The target is a NIPSNAP domain-containing protein from Hyphomicrobiales, and the sequence used here may represent a single domain of it. The binding site is mainly helical, with smaller contributions from strands and a loop. The binder is a helical minibinder of 86 residues.

Target sequence: MAIFEMRTYTIRVGLLQDYLNLYHAEGHAIHCRFLGPSVAWFCSEVGELNQVIMIWRYDSHQDREERRERLYADPGWLAFIPKTRAFIERMENRIVKPAFFSPLQ

Starting binder: SEEEFDMDMDELLEKGEEVLEELQEAFYNEEDAEDFDYAGGFALWNALSARIEEILKKNPDEEQAKAYAKLKKGYKKLVKDMQEDV

All structures and binding outcomes described here are computed, and none has been tested by experiment.

At the start, binder F27 and E30 engage target R85, through a backbone hydrogen bond and a salt bridge respectively. On the binder's third helix, Y38 rests against target A79 and P82, and F42 against target P75 and L78. On its fourth, V79 meets target L78, M82 spans target L78, I81 and P82, and Q83 lies against target Y72. Each design modifies the current lead, initially this binder, and is compared with it.

For F42Y with Q83S, the computed result is weaker binding. The substitutions add a hydroxyl to the ring beside target P75 and L78 and shorten the side chain at target Y72. No reliable bound structure emerges, and either change could be responsible.

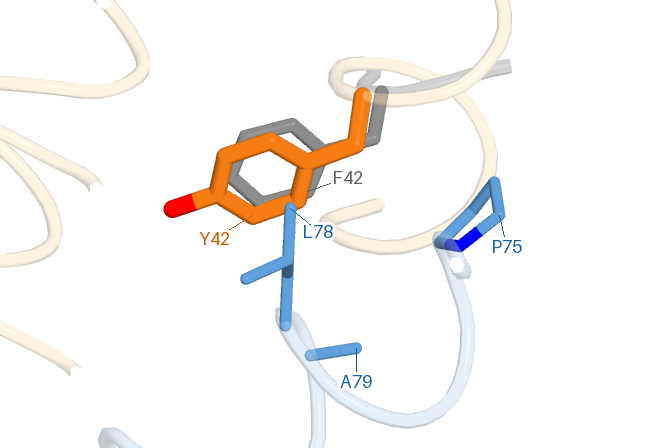
F42Y near target P75, L78 and A79, with the old side chain in gray, the new one in orange and target residues in blue. Here and below, any dashes link polar atoms that lie close in one sampled model; a bond that most other predictions lack is treated as absent in the text.

Introduced together, F42Y and N46D are a predicted setback. Binder N46 only grazes target A73 and P75, and the complex with aspartate there cannot be modelled with confidence. Tyrosine recurs in both weakened designs, suggesting that its hydroxyl suits this nonpolar patch poorly, although it is never tested alone.

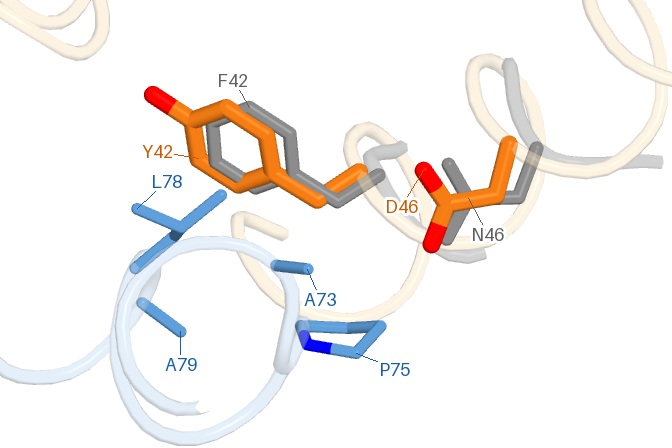
F42Y and N46D with target A73, P75, L78 and A79.

Y75I is predicted to make little difference. The tyrosine, on the binder's fourth helix, just brushes target L78, and isoleucine makes no lasting contact. Binder E30 also loses target R85 and binder M82 loses target I81, without evident cost.

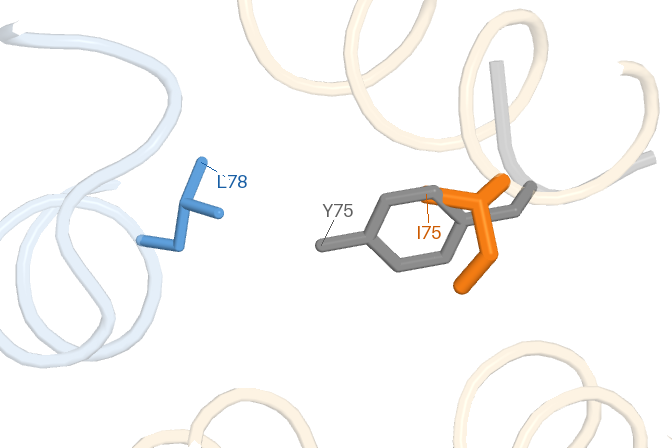
Y75I beside target L78.

After E30N and M82V, the binder is expected to hold the target about as tightly as the current lead does. The loop asparagine replaces the salt bridge to target R85 with a hydrogen bond. Valine keeps target L78 and I81 but not P82, while binder A33 gains target K83. The salt bridge again appears dispensable.

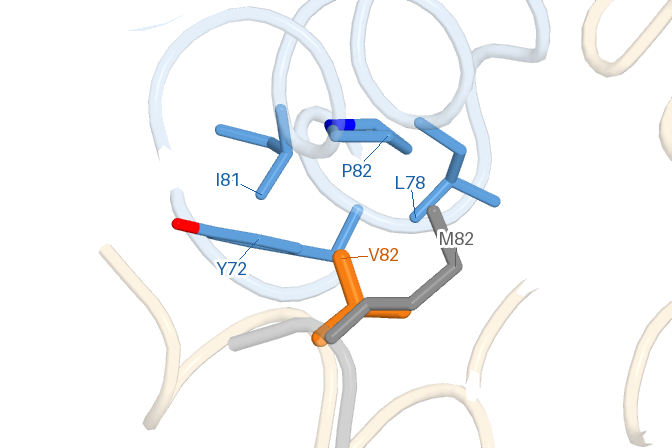
M82V among target Y72, L78, I81 and P82.

The calculation for M82F gives weaker binding. Methionine fits against target L78, I81 and P82, whereas phenylalanine leaves the binder's placement uncertain. A rigid ring may be harder to accommodate there than an aliphatic chain.

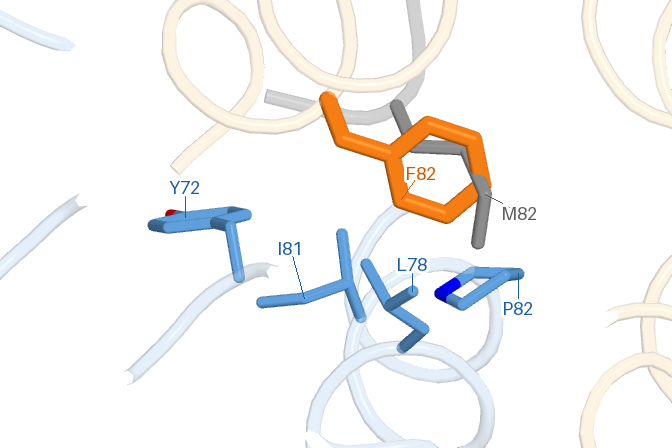
M82F among target Y72, L78, I81 and P82.

Q83F is a large predicted setback. Glutamine lies against target Y72, and no dependable complex is obtained with phenylalanine. One aromatic ring might seem a natural partner for another, but this one may be too bulky for the position.

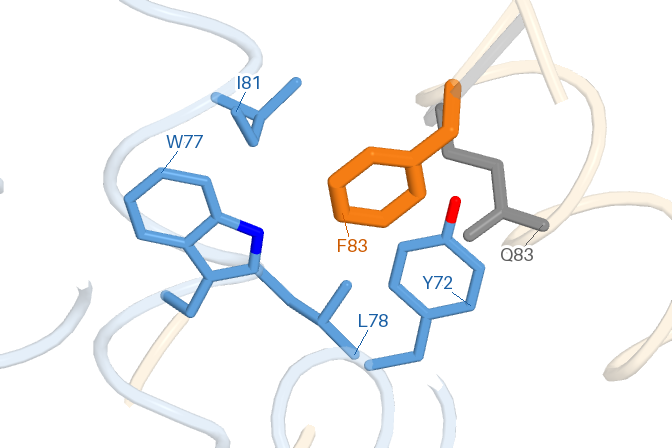
Q83F with target Y72, W77, L78 and I81.

D85V is a probable improvement in predicted binding. The aspartate, at the end of the binder's fourth helix, has no stable partner, whereas valine contacts target I81 and R85. Binder V86 also gains target I81 and binder A33 gains target K83, although the E30 salt bridge is lost. Replacing a charge with a nonpolar group plausibly lets the helix end settle against the target. This design becomes the current lead.

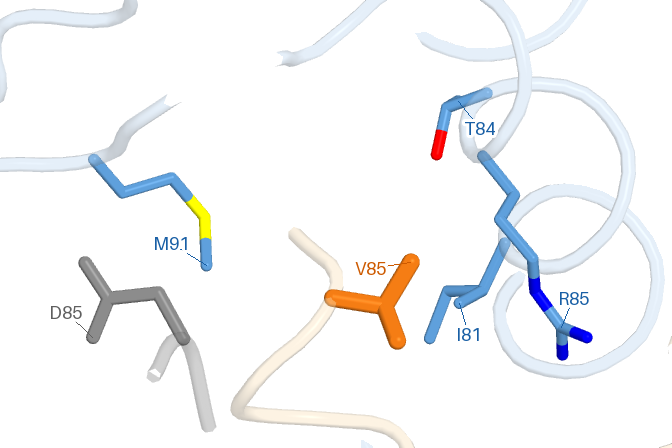
D85V with target I81, T84, R85 and M91, the old binder being superimposed on the new pose.

With V79F, the binder is predicted to hold the target far more loosely than the current lead does. Valine now sits against both target Y72 and L78, and phenylalanine yields no trustworthy binding geometry. The space probably admits only a compact side chain.

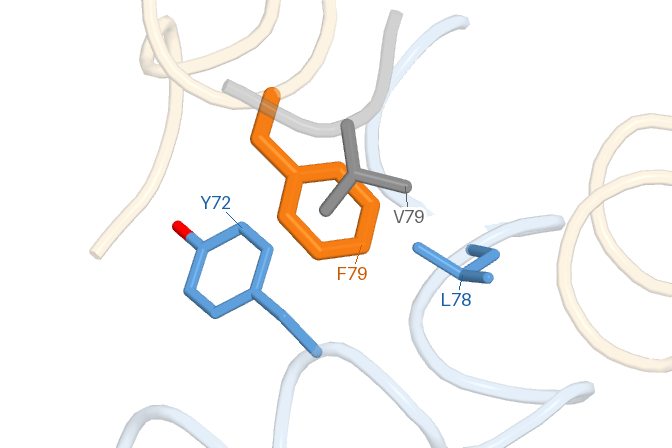
V79F beside target Y72 and L78.

For V86H, the computation indicates tighter binding. The binder's terminal valine touches target I81 and makes a backbone hydrogen bond to target R7. Histidine instead enters a largely aromatic pocket of target Y9, Y19, Y23, W77, F80, I81, T84 and I88. Its ring hydrogen-bonds to target Y19, and its backbone to target Y9 and Y72. A polar ring seems well matched to a cavity offering both nonpolar surface and hydroxyl groups. V86H joins D85V in the current lead.

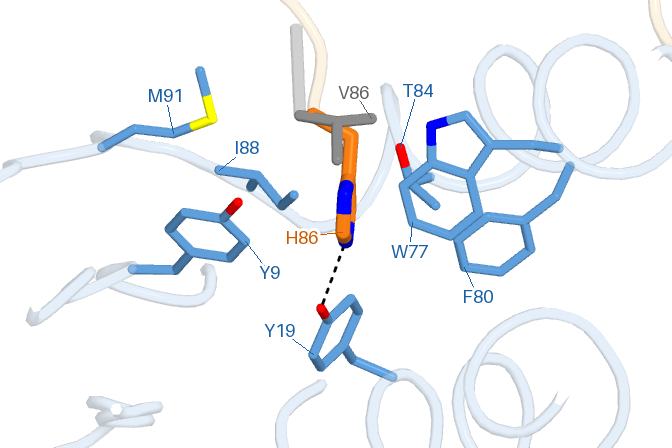
V86H among target Y9, Y19, W77, F80, T84, I88 and M91.

Introducing Y38W with M82H causes a large predicted setback. Tryptophan retains target A79 and P82. Histidine keeps the partners of methionine, adds target Y72 and hydrogen-bonds to the backbone of target L78. Elsewhere, however, binder A33 loses target K83, binder A43 loses target P75, and binder H86 loses its bond to target Y72. The rings may shift the binder, but their effects cannot be separated.

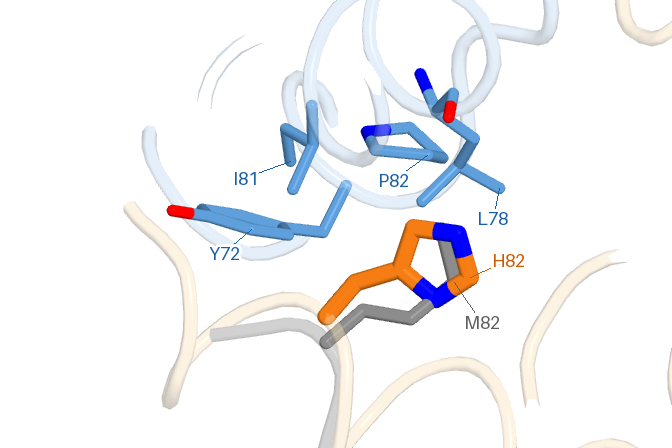
M82H among target Y72, L78, I81 and P82.

N46V with V85M probably impairs binding, according to the prediction. In the current lead, N46 hydrogen-bonds to the backbone of target A73, which a valine side chain cannot do. Methionine keeps target R85 but loses I81. Binder H86 gains a backbone bond to target R7 but slips from Y19 and I88, and binder A43 leaves target P75. Either substitution could account for the decline.

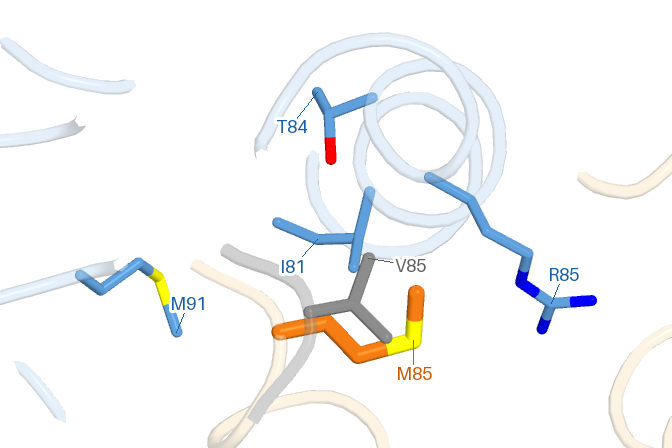
V85M with target I81, T84, R85 and M91.

After F42V and Q83Y, the modelled hold on the target is far looser than that of the current lead. The pair removes the ring covering target P75 and L78 and introduces one beside target Y72, leaving no credible complex. The result agrees with Q83F, although the smaller residue at binder position 42 may contribute.

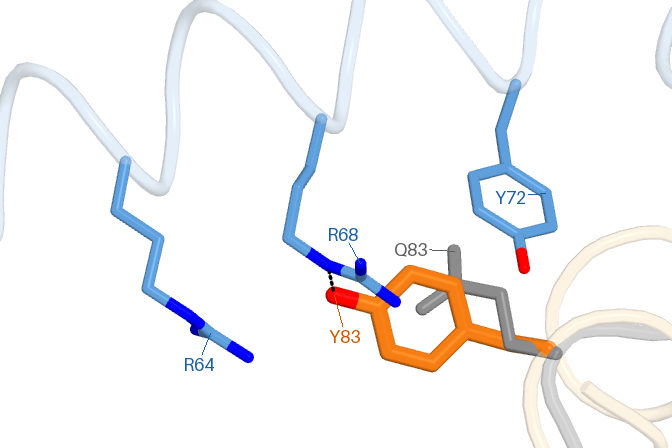
Q83Y with target R64, R68 and Y72.

Tighter binding is computed for A43T with Q83E. Threonine, on the binder's third helix, contacts target P75 as alanine does. Glutamate preserves the contact of glutamine with target Y72 and adds a salt bridge to target R68. Adding charge with little change of shape is an attractive explanation, but neither substitution is isolated. Both pass into the current lead.

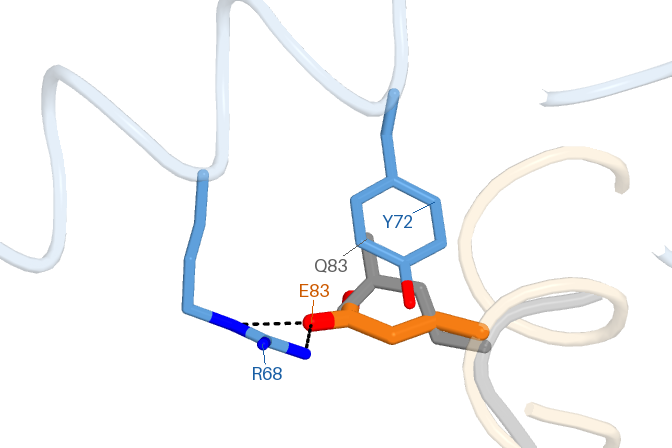
Q83E beside target R68 and Y72.

Introduced alone, N46A is a predicted setback. The hydrogen bond to the backbone of target A73 disappears, as does the bond from binder H86 to target Y72. The amide appears useful as a donor, a role that alanine, valine and ordinarily aspartate cannot fill.

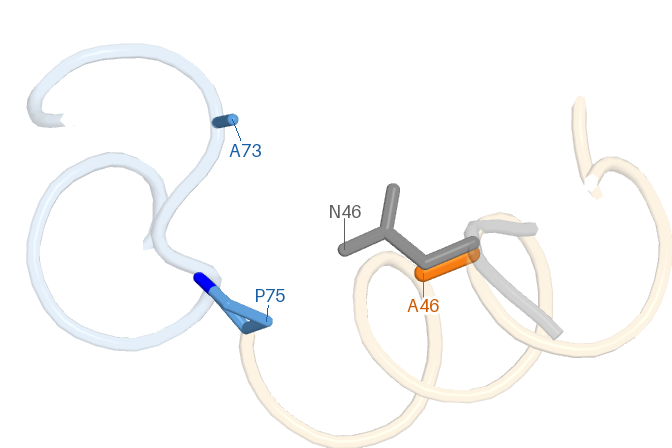
N46A beside target A73 and P75.

F27M is expected to impair binding severely. Methionine, on the binder's second helix, keeps the backbone hydrogen bond to target R85, but its side chain leaves that arginine for target P82. The loss suggests that a flat aromatic face against the arginine matters.

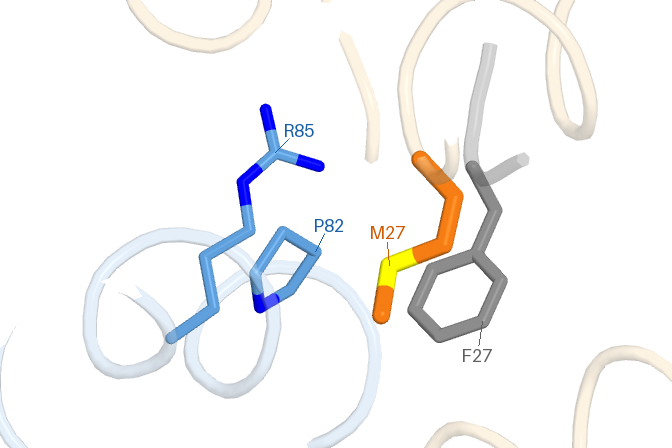
F27M with target P82 and R85.

With H86N, the binder is predicted to grip the target more loosely than the current lead does. Asparagine still hydrogen-bonds to target Y9 and, through its backbone, Y72, but it loses the bond to Y19 and retains packing only with I81. Polar contacts apparently do not compensate for an underfilled pocket.

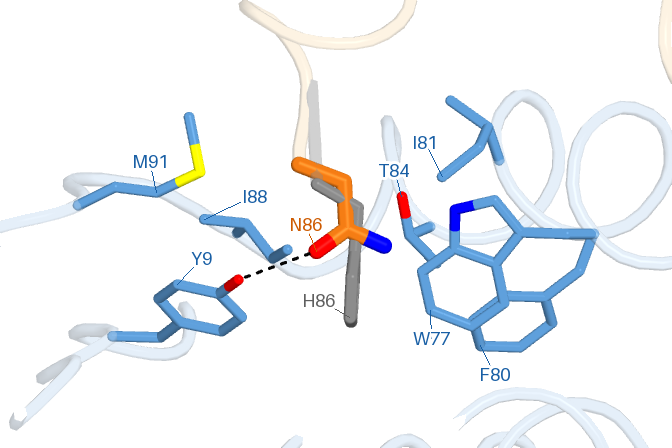
H86N among target Y9, W77, F80, I81, T84, I88 and M91.

Computed binding is essentially unaltered by K72M with M82L. Binder position 72 has no persistent target contact with either residue, and leucine reproduces the contacts of methionine with target L78, I81 and P82. Binder H86 loses its bond to target Y72, so that loss alone need not be costly. The current lead is retained.

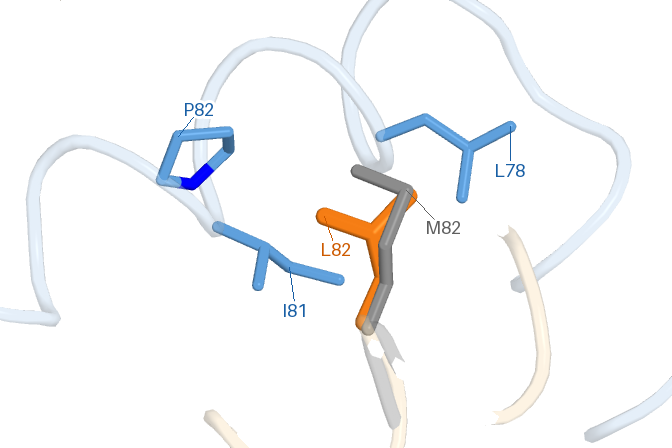
M82L among target L78, I81 and P82.

Together, E4V and E62S are a neutral change in predicted binding. These positions, on the binder's first and fourth helices, stay clear of the target before and after, which presumably explains why their charges are not missed.

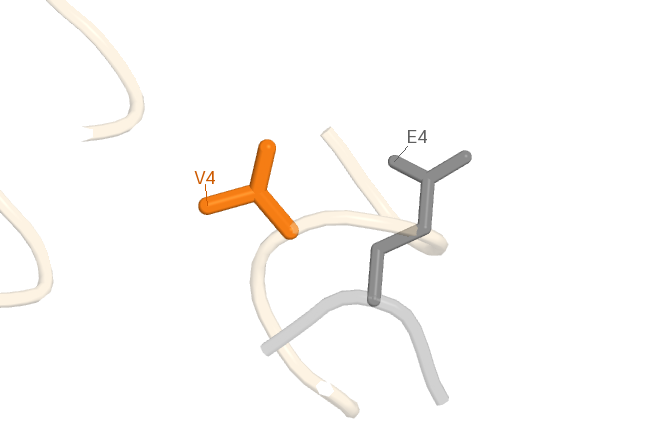
E4V, with no target residue near enough to be drawn.

H86W brings a probable impairment in modelled binding. Tryptophan touches all the pocket residues that histidine packs against, plus target H31 and M54. It trades the side-chain hydrogen bond to target Y19 for one to T84, and the backbone bond to target Y72 for one to R7. More extensive contact is not enough, perhaps because the larger ring fits less well or because the Y19 bond, also absent with valine and asparagine, is important.

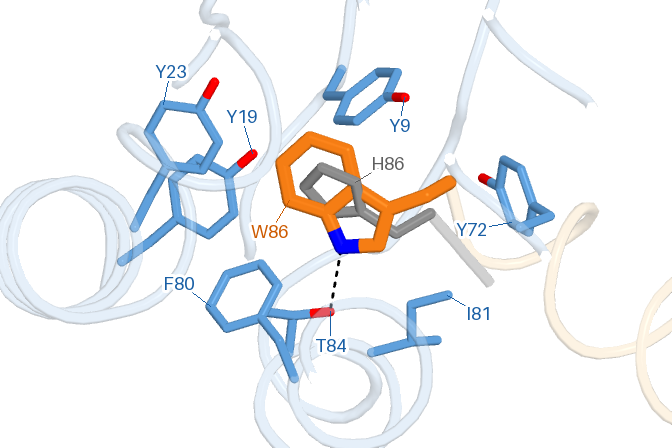
H86W among target Y9, Y19, Y23, Y72, F80, I81 and T84.

The best design overall carries A43T, Q83E, D85V and V86H. It is predicted to bind far better than the starting binder, and its interface is modelled with confidence.

Final binder: SEEEFDMDMDELLEKGEEVLEELQEAFYNEEDAEDFDYAGGFTLWNALSARIEEILKKNPDEEQAKAYAKLKKGYKKLVKDMEEVH

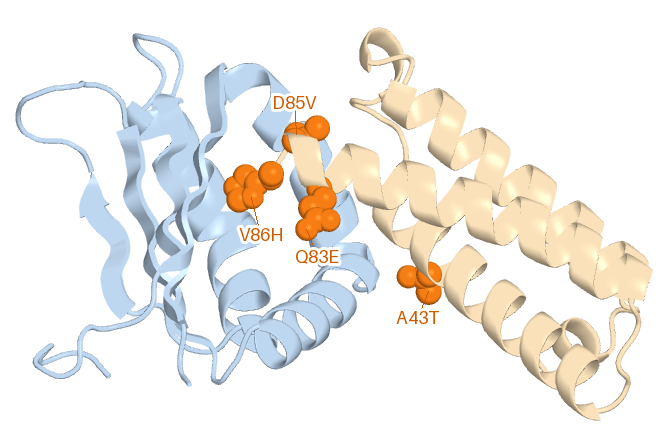
The final complex, with the target in pale blue, the binder in pale orange and side chains that differ from the start as orange spheres.

The predictions favor a binder that fills the target's aromatic pocket with histidine at position 86, hydrogen-bonded to target Y19, and supports it with valine at 85 against target I81 and R85. They also favor phenylalanine at binder position 27 against target R85, and asparagine at 46 for the backbone of target A73. The nonpolar ridge of target P75, L78, I81 and P82 is best served, among the residues tried, by binder Y38 and F42 (neither varied alone), a compact V79 and an aliphatic residue at 82. Glutamate at binder position 83, facing target R68, is favored in combination with T43. The changes to avoid are aromatic rings at binder positions 79, 82 and 83, loss of the ring at 27 or the amide at 46, and a residue at 86 that underfills the pocket or gives up its bond to target Y19.